Student: How does a small helical binder grip a site where greasy side chains lie among lysines, arginines and a few acids? The target is rifampin ADP-ribosyl transferase, a bacterial enzyme.

Its sequence is: MSCLTPRRSSLVRPGSSGQYSGAMHQALDDGPFFHGTKADLGIGDLLTAGFRSNYRPEIVMNHIYFTALRDGAGLAAELATGDGAPRVYVVEPTGDFENDPNVTDKKFPGNPTHSYRSAEPLRVVGEITDWTRPEPESLQRMRDRLAAIAADDRGEIIN

The 64-residue minibinder starts as: LDFYRALASFLIYFMADTDEEFDEAVELADDVARSMGILSSEDDEEAREFVEEQRREWRRARRR

This is the structural model for those sequences.
Amino acid sequence: MSCLTPRRSSLVRPGSSGQYSGAMHQALDDGPFFHGTKADLGIGDLLTAGFRSNYRPEIVMNHIYFTALRDGAGLAAELATGDGAPRVYVVEPTGDFENDPNVTDKKFPGNPTHSYRSAEPLRVVGEITDWTRPEPESLQRMRDRLAAIAADDRGEIIN
Amino acid sequence: LDFYRALASFLIYFMADTDEEFDEAVELADDVARSMGILSSEDDEEAREFVEEQRREWRRARRR
Repeated sequence: MSCLTPRRSSLVRPGSSGQYSGAMHQALDDGPFFHGTKADLGIGDLLTAGFRSNYRPEIVMNHIYFTALRDGAGLAAELATGDGAPRVYVVEPTGDFENDPNVTDKKFPGNPTHSYRSAEPLRVVGEITDWTRPEPESLQRMRDRLAAIAADDRGEIIN
Repeated sequence: LDFYRALASFLIYFMADTDEEFDEAVELADDVARSMGILSSEDDEEAREFVEEQRREWRRARRR
């Protein structure tokens, strides 16, 4: 589960696209890319798909997730389940990648979280330690609301 | 400001079934973004305009 990927509703599949001729279309970002996690990783490690969903443990995620927004990766690291310290890694995809369909062209056009996923591994190429953490009270309010939503809805994930 | 827009859109999408929940989602996004130092008073006009546009679209979608 990468960044801010929604789990609540993947039913909304509007056909609208951010493609526009004559202007910059919504191309994929060129990088740098980030992955927020509580896992302790080393430079050169490969991040592979196969994690269990944090909300639906019976679901094995077929993709590994990342974002071009370092602050988004930081928040994802804070929200990740687990006992480790939150960390933000700089990553490079080793194969093809795509916009994360869980947050792309939903109620809002485009990919506002700049979130991506790949079925191929990501390579850890660095770690950022100067990212800004939310105040603990603000983060806890967000955690509580997201947990309440997950418990009520059970959410669908586009795997 | 790009991250704020992303965060607000995410929270509205997941939290808001009522007008009260919409306001709560925005307030939470504001709180988190300010605590991270990525939303300041210089951004207030643009952030407000974004939120009001999102409110119109969100209300339209809710009517089903």

Tutor: It has to cover the nonpolar surface while leaving nearby charges with water or a partner. Every structure and binding change we discuss is a computational prediction, not an observation. Each trial edits the best binder so far, called the baseline.

Student: The first edit is F to M at position 10, in helix 1, where F10 rests on target L4. Which way does predicted binding move?

Tutor: Neither way, so the baseline stays. M10 only grazes target L75 and T113, suggesting that the L4 contact contributes little.

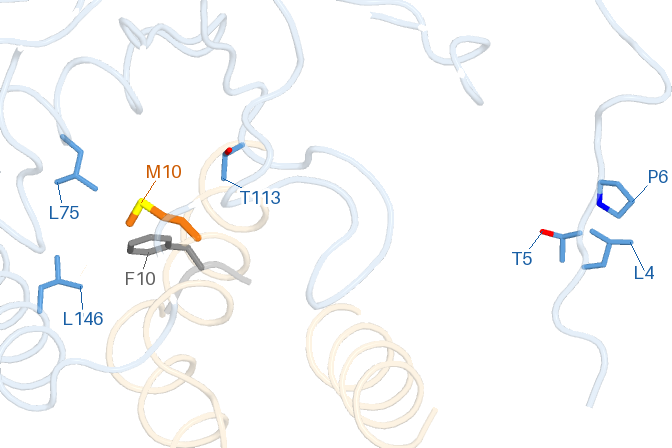
F to M at position 10 near target L4, L75 and T113, with the old side chain gray, the new one orange and target residues blue. Throughout, dashed lines are the polar contacts of just the one model drawn; the text counts only contacts that most of the models share.

Student: Next is Y to M at position 13, also in helix 1. Y13 lies against target K106 and K107. Would predicted binding suffer?

Tutor: No, it would improve greatly, and this becomes the baseline. M13 packs against target V103 and F108 and makes a backbone hydrogen bond to K107. Flexible, nonpolar methionine probably fits this patch better than a rigid tyrosine ring.

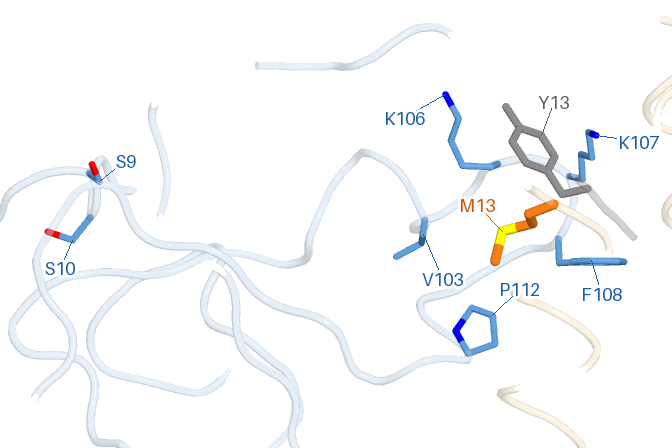
Y to M at position 13, with target V103, K106, K107 and F108.

Student: In helix 3, Q54 touches target F108. Would one anticipate weaker predicted binding with Q to R at position 54?

Tutor: No, better binding is predicted, and R54 joins the baseline. It still touches F108. Its positive charge may interact favorably with the aromatic ring, though the contacts alone don't establish that.

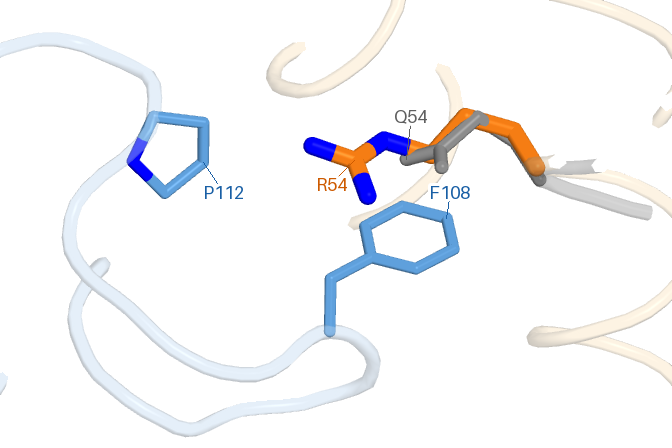
Q to R at position 54, with target F108 and P112.

Student: Now come L to M at position 1, F to W at position 3 and I to K at position 38. L1 has no steady contact, F3 in helix 1 covers target D71, G72 and L75, and loop residue I38 grazes D71. Is predicted binding worse?

Tutor: No, it is better, and all three edits carry forward. Binder M1 has no steady partner either, W3 covers the same patch, and K38 forms a salt bridge with target D71 while touching T132. The charge pair and larger ring could both help, but this trial can't separate them.

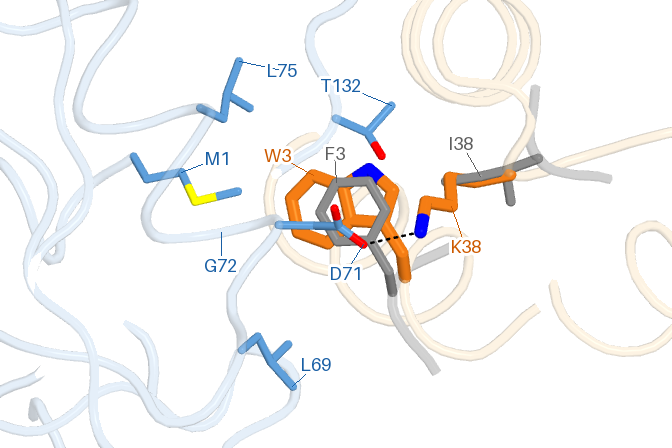
F to W at position 3 and I to K at position 38, with target D71, G72, L75 and T132.

Student: M36, in helix 2, sits against target D71, T132 and P134. Is M to R at position 36 expected to increase affinity?

Tutor: No, a large decrease is expected, so M36 stays. R36 loses D71 but gains a salt bridge with target E135 and a hydrogen bond to the R133 backbone. Perhaps these can't repay the cost of partly burying a charge.

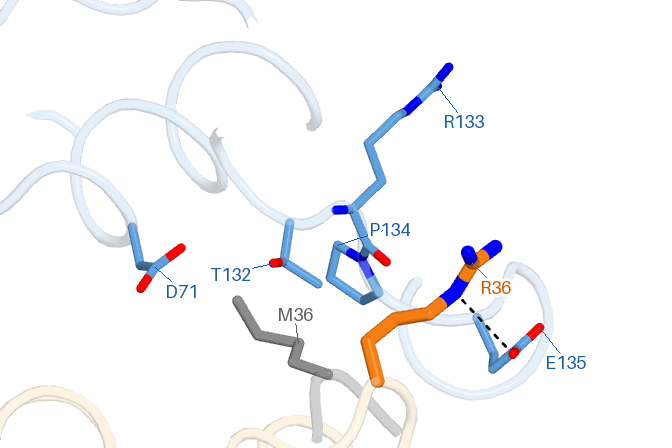
M to R at position 36, with target D71, T132, R133, P134 and E135.

Student: E57, in helix 3, touches target F108. Where does E to D at position 57 take predicted binding?

Tutor: It stays level, and the edit is dropped. D57 still reaches F108, so the extra length seems unnecessary.

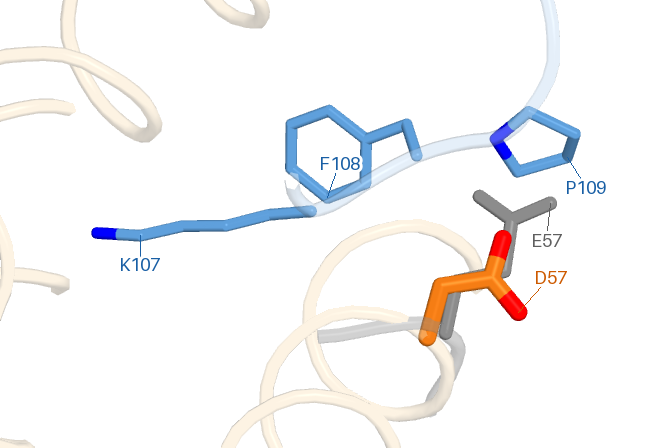
E to D at position 57, with target K107, F108 and P109.

Student: Neighboring W58 also leans on target F108. With W to M at position 58, would modelled binding suffer?

Tutor: No, it would hold steady, leaving the baseline unchanged. M58 only brushes F108, while binder I12 gains a backbone hydrogen bond to target K107, which may compensate.

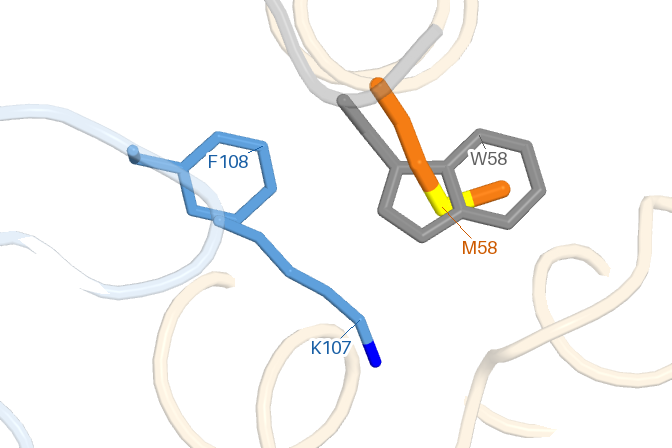
W to M at position 58, with target K107 and F108.

Student: Take F to Y at position 10, M to R at position 15 and A to G at position 61. F10 now touches target M1 and V103, M15 contacts target R145 and R154, and A61 in helix 3 meets target K107. Is this variant expected to bind less well than the baseline?

Tutor: No, comparable binding is expected, and none of the edits is kept. Y10 meets target V103 and T113, R15 meets I149, and G61 hardly reaches K107. Gains and losses may cancel.

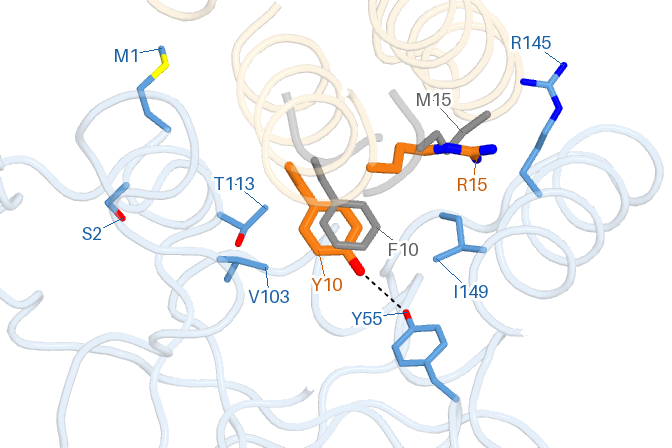
F to Y at position 10 and M to R at position 15, with target V103, T113, R145 and I149.

Student: E21, in helix 2, forms a salt bridge with target R154. Is predicted binding worse with E to D at position 21?

Tutor: No, it is equivalent, and E21 stays. D21 merely grazes target R145, and binder D17 loses its bridge to target K107. These charge pairs appear dispensable, perhaps because water competes for them.

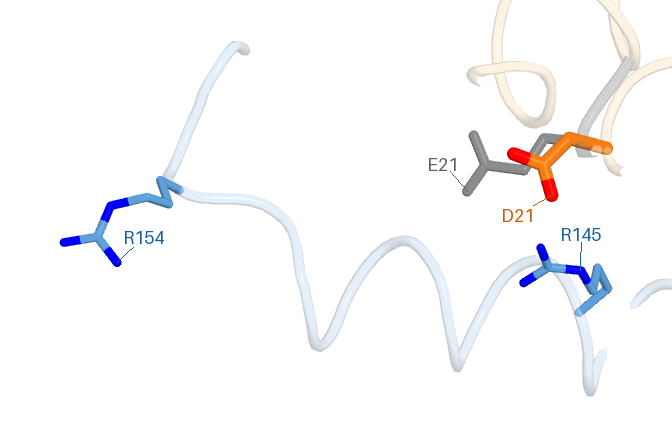
E to D at position 21, with target R145 and R154.

Student: Loop residue A16 makes a backbone hydrogen bond to target K107. Is A to G at position 16 expected to raise affinity?

Tutor: No change is expected, so A16 remains. Glycine keeps the bond, which needs no side chain.

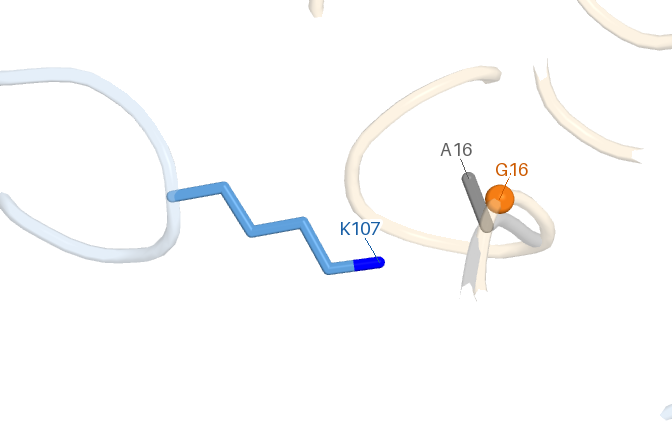
A to G at position 16, with target K107.

Student: Consider F to R at position 14, S to T at position 35 and K to F at position 38. F14 in helix 1 touches target L146 and I149, S35 in helix 2 hydrogen-bonds to the target E135 backbone, and K38 pairs with target D71. Which way does predicted binding go?

Tutor: Downward, so the baseline holds. R14 gains a hydrogen bond to target Y55 but leaves I149, T35 loses the backbone bond, and F38 can't form the salt bridge. Any of these losses could contribute.

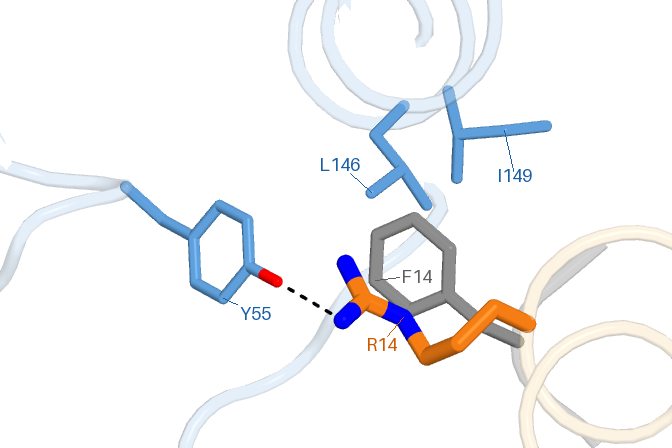
F to R at position 14, with target Y55, L146 and I149.

Student: What about F to L at position 10, replacing the ring that touches target M1 and V103? Would predicted binding suffer?

Tutor: No, it would be about the same, and F10 stays. L10 meets target T113, while binder F14 trades target L146 and I149 for V103. This region seems to allow several packing arrangements.

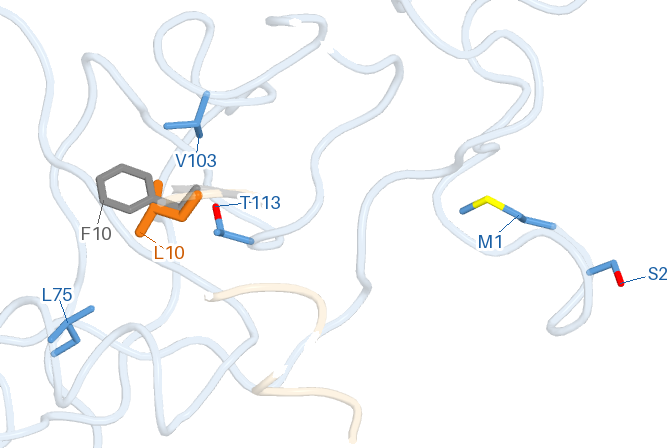
F to L at position 10, with target M1, V103 and T113.

Student: Next are A to Q at position 6, F to W at position 10 and D to E at position 17. A6 touches target T113, F10 touches target M1 and V103, and loop residue D17 bridges target K107 and R154. Should one anticipate a drop in modelled binding?

Tutor: No, similar binding is predicted, and the baseline stands. Q6 meets target L69, W10 reaches target L4, T113 and L146, and E17 keeps only the R154 bridge. New packing may offset the lost bonds to K107.

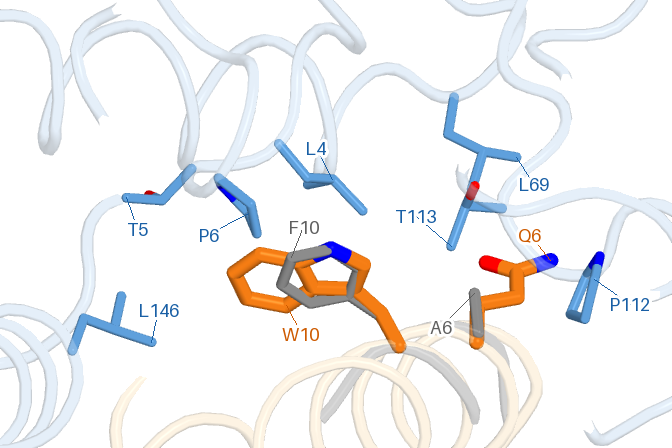
F to W at position 10 and A to Q at position 6, with target L4, L69, T113 and L146.

Student: Then there are D to L at position 31, R to G at position 54 and A to E at position 61. D31 in helix 2 hydrogen-bonds to target S138 and pairs with R141, while R54 and A61 touch target F108 and K107 respectively. Is modelled binding worse?

Tutor: Yes, it is worse, and the edits are dropped. L31 keeps both neighbors but neither polar bond, G54 scarcely reaches F108, and binder W58 loses that ring too. E61 still touches K107. Lost polar bonds or reduced cover on F108 could explain it.

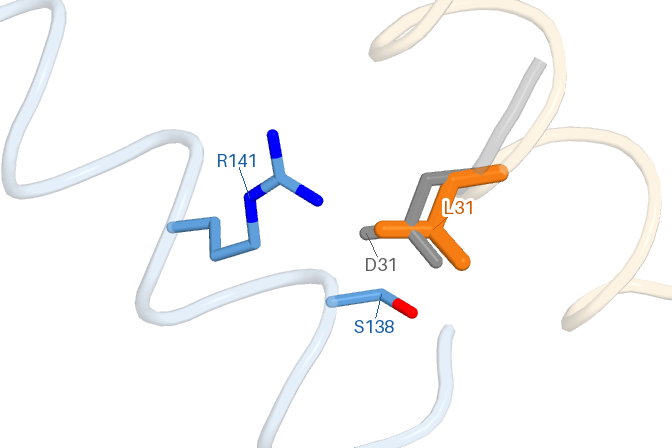
D to L at position 31, with target S138 and R141.

Student: K38 pairs with target D71 and touches T132. Is K to E at position 38 expected to increase affinity?

Tutor: No, a decrease is expected, so K38 stays. E38 puts a negative charge beside D71, probably turning attraction into repulsion. This single edit supports a role for charge here.

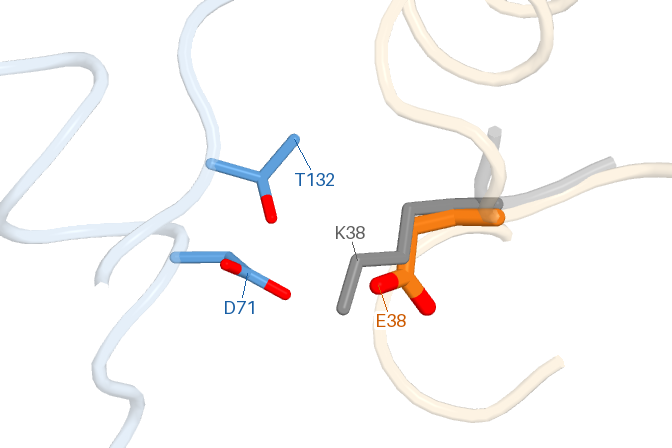
K to E at position 38, with target D71 and T132.

Student: Now take L to E at position 7, D to E at position 31 and R to F at position 54. L7 in helix 1 grazes target L75 and M142, D31 bonds to target S138 and R141, and R54 touches target F108. How does predicted binding move?

Tutor: It deteriorates, so none is kept. E31 and F54 retain their partners, E7 only brushes M142, and binder W3 loses target G72 and L75. An acid near nonpolar residues may be costly, as may removing the cation beside F108, but neither is isolated.

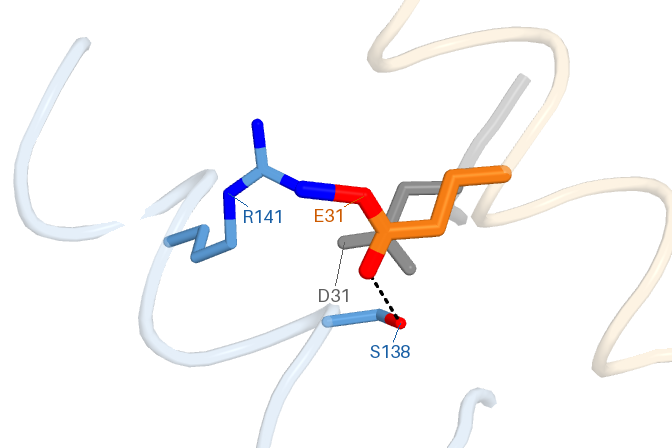
D to E at position 31, with target S138 and R141.

Student: Suppose we have W to R at position 3, S to M at position 9 and V to E at position 32. W3 covers target D71, G72 and L75, S9 touches target F108 and P112, and V32 in helix 2 meets target P134, S138 and M142. Would predicted binding suffer?

Tutor: Yes, it would, and the baseline stays. The binder shifts on the target. R3 forms a salt bridge with D71 but leaves G72 and L75, M9 keeps its partners, and E32 loses M142. Trading nonpolar packing for charges is a plausible cause.

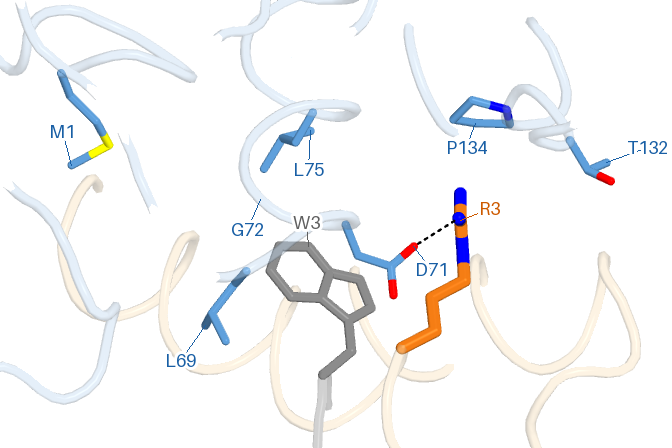
W to R at position 3, with target D71, G72 and L75.

Student: Which design comes out best overall?

Tutor: The one carrying binder M1, W3, M13, K38 and R54. It is predicted to bind far better than the start, with a confidently modelled interface.

Its sequence is: MDWYRALASFLIMFMADTDEEFDEAVELADDVARSMGKLSSEDDEEAREFVEERRREWRRARRR

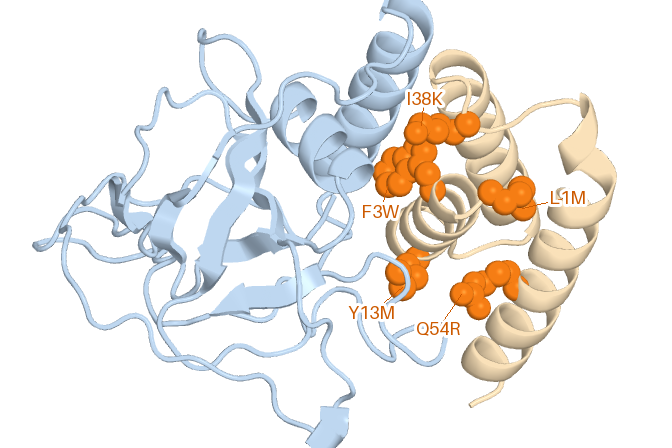
The whole final complex, with the target pale blue, the binder pale orange and side chains that differ from the start as orange spheres.

Student: So what does this target want from a binder?

Tutor: The predictions favor nonpolar packing edged with well-placed charges. Single edits give the clearest support: methionine at 13 against target V103 and F108, methionine at 36 against T132 and P134, arginine at 54 beside F108, and lysine at 38 opposite D71. Combined edits suggest, less firmly, keeping aromatic rings at binder positions 3 and 14, nonpolar side chains at 7 and 32, serine at 35, and an acid at 31 for target S138 and R141.

Binder position 10 tolerates several bulky side chains, and 16, 21, 57 and 58 accept the substitutions tried. The predictions argue against arginine at 36, an acid at 38, and giving up nonpolar packing merely to gain a salt bridge.